The target is a glycosyltransferase family 2 protein from Phocaeicola coprocola.

Target sequence: MKLSIIVPMCNSEKYIRTCLDSLVKQDLCIDDYEIIIINYGSSDNSEEIVKEYMKQYPQILLYSQENGGQSKARNKGISLARGQYVCLVHSPYN

Starting binder sequence: MTEEDKRILNRDLSRAMPRVVKTIKEDKTPDPPEPVLKPFAIVPIPGTDGALEVALYKMPPGFNQ

Folding the sequences together gives this model.
């Protein structure tokens, strides 16, 4: 496992499909990367969209938890990561 | 994340990922002996004026195995 991509997700139904479409098209073998989606308290269709993608893309993993904020979700994703490299989006001011 | 941050993540994460993958493939540094809390590389997400970044961390061998 080379790369773990950590994606915290909350109420992202408008955006998550486009995000996943981009993430599943990496120049890496499917066994060399994983996409770890941390759903933290979505009340929209975000989780269902991710589950739809998981049927076709086995590199996508989904974990759901209550909304404790983005930092807690990010930390959960890091604790689950198996990659030599871990990749996440963050604000440099927090 | 704000609604703007979610929109930018969807659009612009794909623009950052090729540089992330290239960085991984070109990395010649030794494996760290322990988990490092600072990023190995930072890839700014275009259009955010540095408000959002993709942080890339390199992990020790056997981390979470």
């Amino acid at each position: 496992m080379k790369l773990s991509i950590i994606v915290p997700m909350c109420n992202s139904e408008k955006y998550i499909r486009t995000c996943l479409d981009s993430l599943v098209k990496q120049d890496l073998c499917i066994d060399d990367y994983e996409i770890i989606i941390i759903n933290y308290g979505s009340s929209d269709n975000s989780e269902e969209i991710v589950k739809e993608y998981m049927k076709q893309y086995p590199q996508i993993l989904l974990y759901s938890q209550e909304n404790g904020g983005q930092s807690k979700a990010r930390n959960k994703g890091i604790s689950l990561a198996r990659g030599q490299y871990v990749c996440l989006v963050h604000s440099p001011y927090n | 994340m704000t609604e703007e941050d979610k929109r930018i993540l969807n659009r612009d994460l794909s623009r950052a990922m090729p540089r992330v993958v290239k960085t991984i493939k070109e990395d010649k540094t030794p494996d760290p002996p322990e988990p490092v809390l600072k990023p190995f590389a930072i890839v700014p997400i275009p259009g955010t004026d540095g408000a959002l970044e993709v942080a890339l961390y390199k992990m020790p061998p056997g981390f979470n195995q």

All structures and binding effects described here were computed, and none was measured.

The first design paired I42S with A51G and ranked level with the starting binder, which remained the working design. Position 42, on the binder's first strand, had no lasting contact with the target as either residue. On the second strand, A51 had formed a backbone hydrogen bond with target S91, whereas glycine only grazed H90, S91 and P92. The pair was tolerated despite losing that bond.

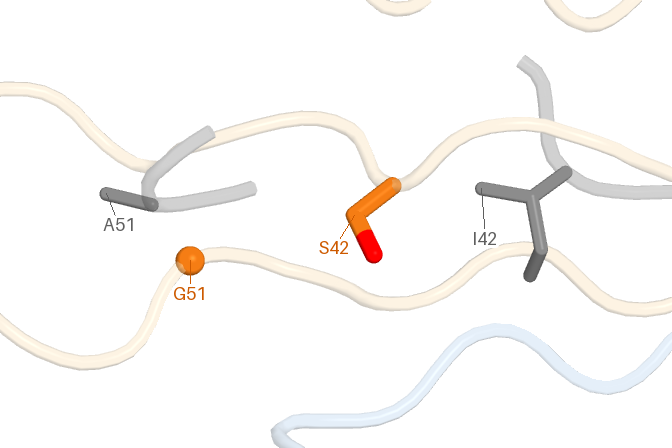
A51G and I42S, with the old binder laid onto the new pose and no target residue near enough to draw; close-ups show old side chains in gray, new ones in orange and target residues in blue. Each close-up shows one of several predicted models, with close polar atoms joined by dashes; the text goes by what most predictions agree on, which may be fewer bonds.

K58W, on the binder's second strand, was predicted to bind worse and was dropped. Lysine and tryptophan both lay against target Y85, so the larger side chain found no new partner. The rigid indole may have been awkward to accommodate, although the contacts showed no clear cause.

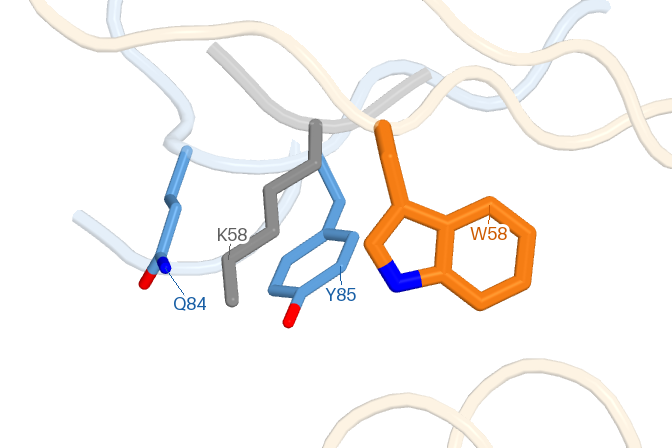
K58W with target Q84 and Y85.

With I24N, the design ranked far lower. I24, on the binder's first helix, had rested against target L3 and Y85, and the asparagine variant could not be placed reliably on the target. A polar amide probably made a poor replacement for a branched hydrocarbon on this hydrophobic patch, so isoleucine stayed.

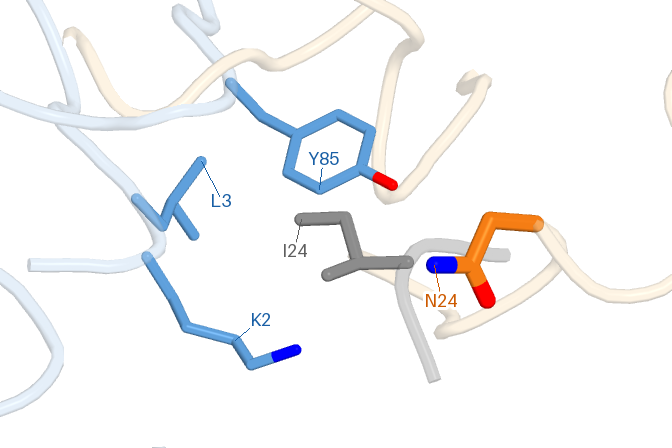
I24N near target K2, L3 and Y85, with the variant laid onto the earlier design's pose.

M17Q, in the same helix, was predicted to bind far worse and was also set aside. Methionine had reached among target I5, L23, Q26 and C87, a mostly nonpolar group, while with glutamine the binding arrangement became uncertain. The two side chains are similar in length, which suggests that polarity was the problem: burying an amide is costly unless it finds hydrogen-bond partners.

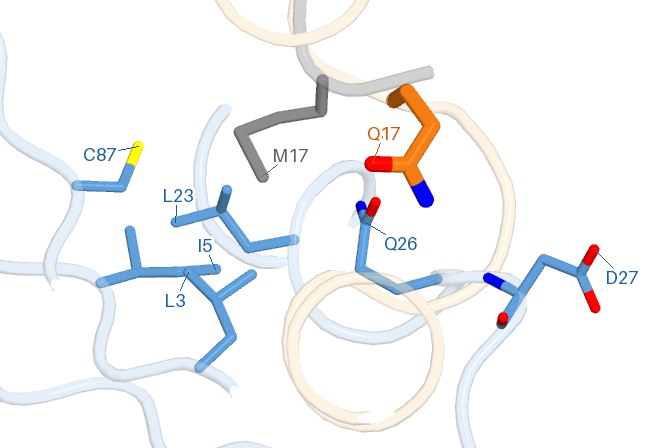
M17Q among target residues including I5, L23, Q26 and C87, with the variant laid onto the earlier design's pose.

Substituting F63L in the binder's C-terminal loop left the ranking essentially unchanged, and it was not adopted. Phenylalanine had only brushed target I78 and A81, and leucine kept no consistent contact. Binder N64 also lost hydrogen bonds to the target backbone at I78 and S79. These interactions apparently contributed little.

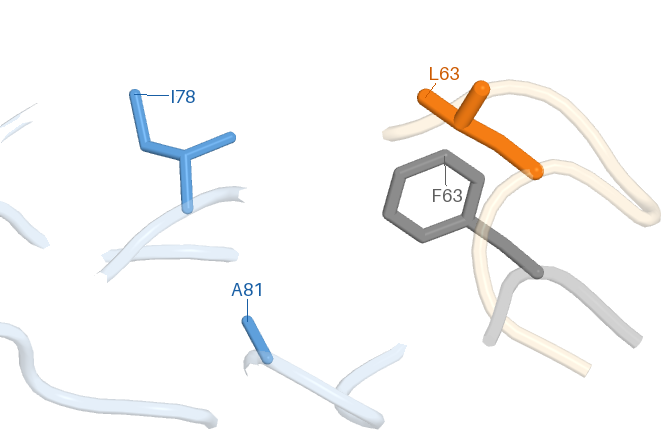
F63L with target I78 and A81.

E53L was predicted to bind about as well as the working design, which kept its glutamate. This second-strand residue retained its backbone hydrogen bonding to target H90, while its side chain traded contact with P92 for contact with H90. Strand pairing uses main-chain atoms, which may explain why a charged and a nonpolar residue served equally.

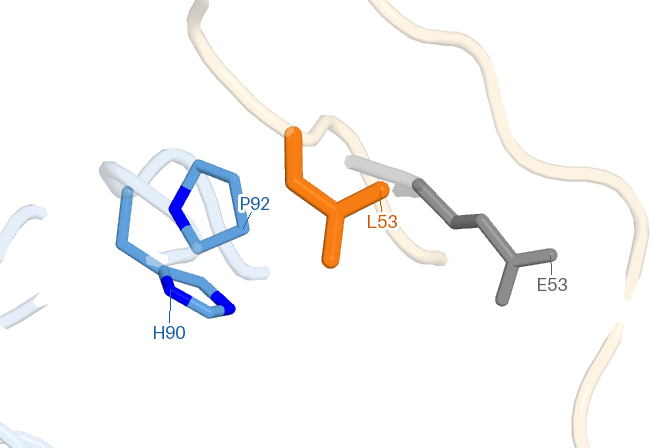
E53L with target H90 and P92.

Further along that strand, L56F ranked far lower and was discarded. Leucine had nestled against target Y85 and C87, but the phenylalanine variant yielded no trustworthy model of the complex. Both residues are hydrophobic, so shape was the likelier issue. A broad, rigid ring may not have fitted the space that leucine filled.

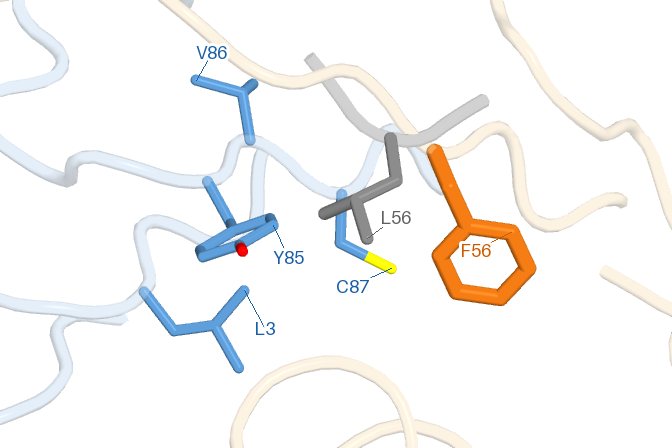
L56F with target L3, Y85, V86 and C87.

The next design combined N10L and F63Y, was predicted to bind better, and became the working design. In the binder's first helix, N10 had touched target Y15 and C19, whereas leucine lay against D21 and S22. In the loop, the glancing contact of F63 gave way to a tyrosine seated against target I78, A81 and V86, with hydrogen bonds to the backbone of A81 and G83. Its hydroxyl offered a plausible way to anchor the ring, although neighbouring binder N64 lost its bonds to I78 and S79. This comparison could not divide the credit between the substitutions.

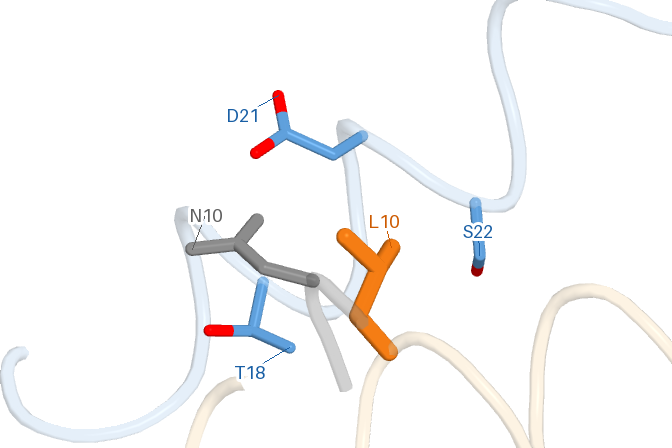
N10L with target T18, D21 and S22, with the old binder laid onto the new pose.

P39F ranked far higher and was carried forward. Neither proline nor phenylalanine at this first-strand position held a contact with the target, and the only addition was binder I24 touching target K2. The contacts did not explain so large a gain. Proline lacks a backbone NH and often suits strands poorly, so phenylalanine may have steadied the binder's own fold.

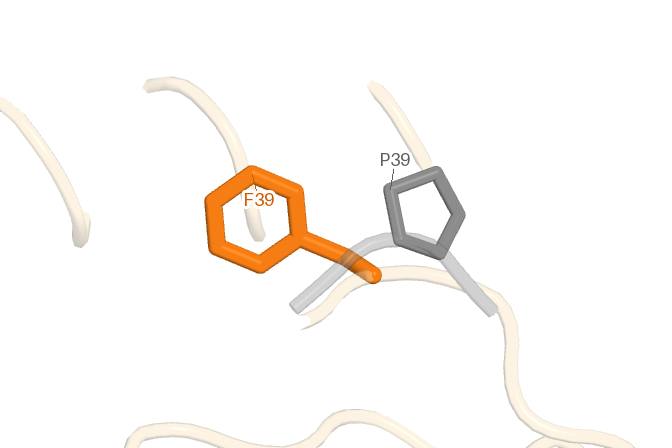
P39F, with no target residue near enough to draw.

Y63D was predicted to bind worse, so tyrosine was retained. Aspartate lost both the nonpolar contacts with target I78, A81 and V86 and the hydrogen bonds to A81 and G83, and binder N64 let go of A81 too. A short, charged side chain presumably could neither cover that surface nor reach the same backbone atoms.

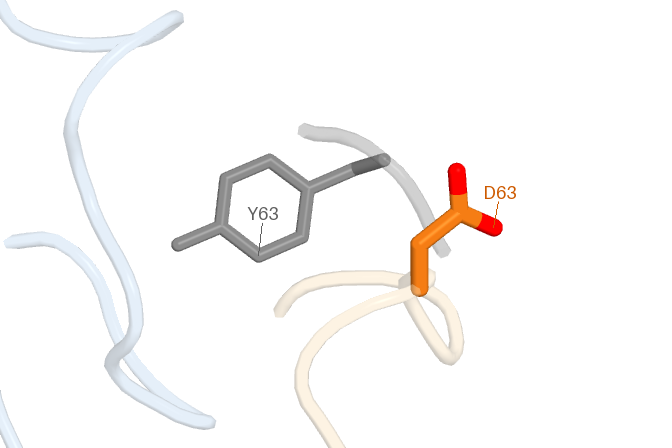
Y63D, with the old binder laid onto the new pose and no target residue near enough to draw.

Together, L10N and I45L made no appreciable difference to the ranking, and neither was kept. Binder L10 had lain along target T18, D21 and S22, and the restored asparagine hydrogen-bonded to S22 instead. At binder loop position 45, both isomers touched target Y15. Unless the two substitutions offset each other, leucine at 10 was dispensable, pointing to Y63 as the likelier source of their earlier shared gain.

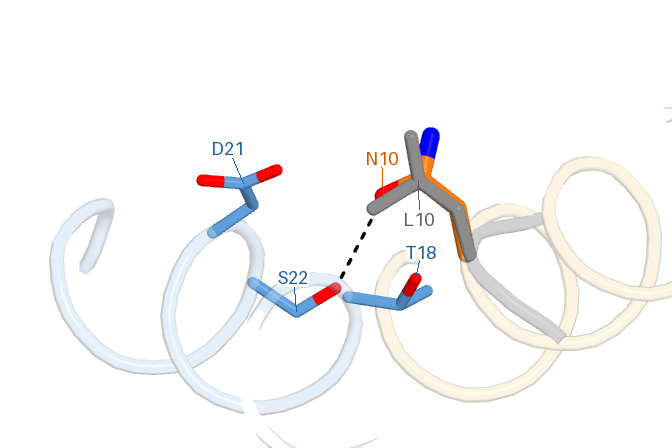
L10N with target T18, D21 and S22.

For A55S, predicted binding was little changed, and alanine stayed. Both residues paired with target L88 through the backbone of the binder's second strand. As at position 53, the main chain seemed to do the work, and the small added hydroxyl found no partner on the target.

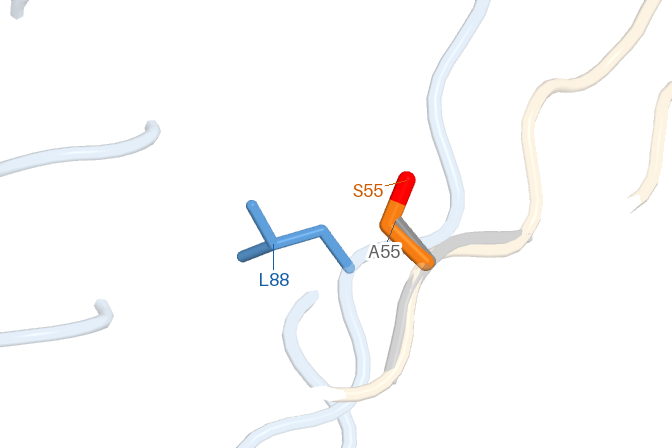
A55S with target L88.

S14D ranked higher and joined the working design. Serine, on the binder's first helix, had made only faint contact with target S22. Aspartate hydrogen-bonded to S22 and formed a salt bridge with target K25. A carboxylate suits a site that offers both a hydroxyl donor and a positive charge, and these interactions probably outweighed the lost contact between binder V21 and target D27.

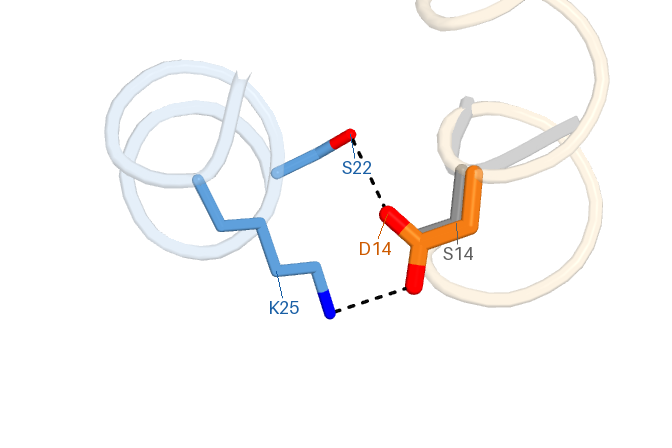
S14D with target S22 and K25.

A design carrying A51V was predicted to bind neither better nor worse, and the substitution was left out. Valine preserved the binder's backbone hydrogen bond to target S91 and added contact with P92. Since glycine had also been tolerated here, alongside I42S, this end of the strand appeared fairly indifferent among small side chains.

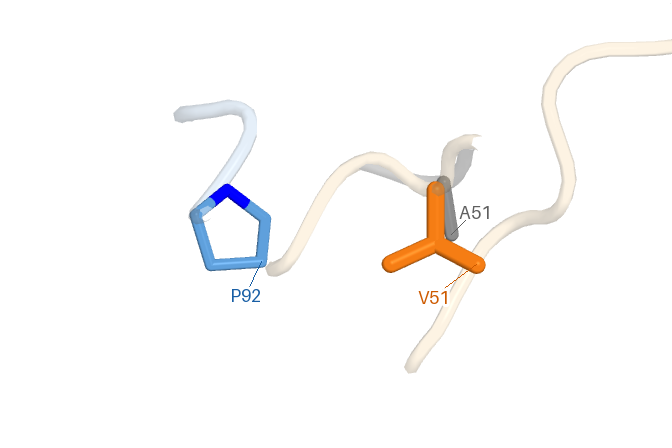
A51V with target P92.

K58L ranked on a par with the working design, which therefore kept lysine. Leucine maintained the contact with target Y85 and also touched Q84, while binder M59 lost its contact with Y85. The positive charge thus seemed unnecessary, making bulk or shape the more likely reason that tryptophan had fared worse.

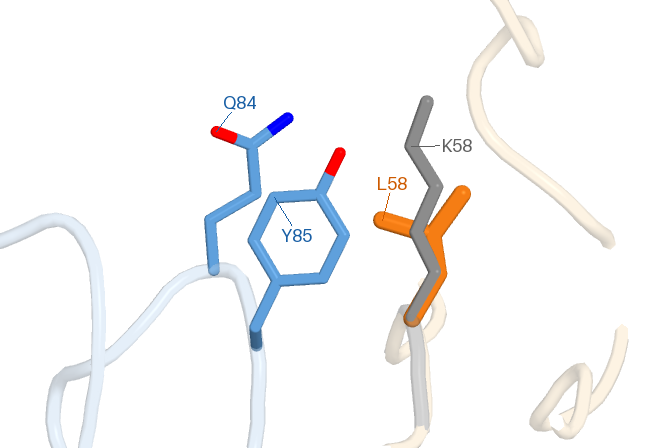
K58L with target Q84 and Y85.

M59G was predicted to bind worse and was not taken up. Just past the binder's second strand, methionine had paired with the backbone of target Q84 and spread its side chain over Q84, Y85 and V86. Glycine kept only the backbone pairing. Binder Y63 also lost its hold on target A81, and a new hydrogen bond from binder D31 to Q84 did not make up the difference. Methionine probably both covered the target's surface and helped position the loop that followed it.

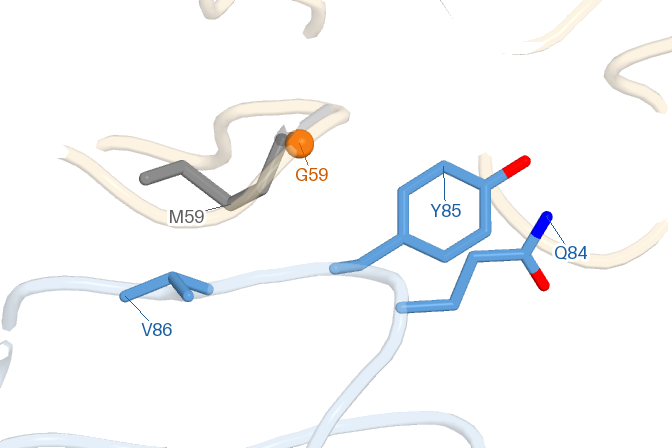
M59G with target Q84, Y85 and V86.

The best design overall carried N10L, S14D, P39F and F63Y. It ranked far higher than the starting binder, and its interface was modelled with confidence.

Final binder sequence: MTEEDKRILLRDLDRAMPRVVKTIKEDKTPDPPEPVLKFFAIVPIPGTDGALEVALYKMPPGYNQ

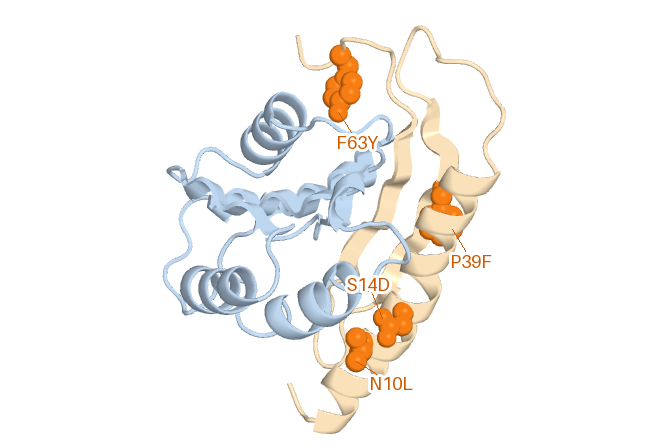
The whole final complex, with the target in pale blue, the binder in pale orange and side chains that differ from the start as orange spheres.

For this target, the predictions favor a binder that pairs a strand with target Q84, V86, L88 and H90 and lays a helix over the adjoining hydrophobic surface. The most sensitive binder positions were M17, near target L23 and Q26; I24, against L3 and Y85; and L56, against Y85 and C87. They call for nonpolar side chains of the right shape, avoiding amides at 17 and 24 and phenylalanine at 56.

Around that core, the predictions favor aspartate at binder position 14 to meet target S22 and K25, methionine over glycine at 59, and tyrosine at 63 to combine nonpolar contact with hydrogen bonds to the target backbone. Aspartate at 63 and tryptophan at 58 are best avoided, though lysine and leucine both suit 58. Binder positions 10, 42, 45, 51, 53 and 55 tolerated the alternatives tried, some only as paired substitutions. Phenylalanine is strongly favored over proline at 39, possibly because it supports the binder's fold, even though it makes no lasting contact with the target.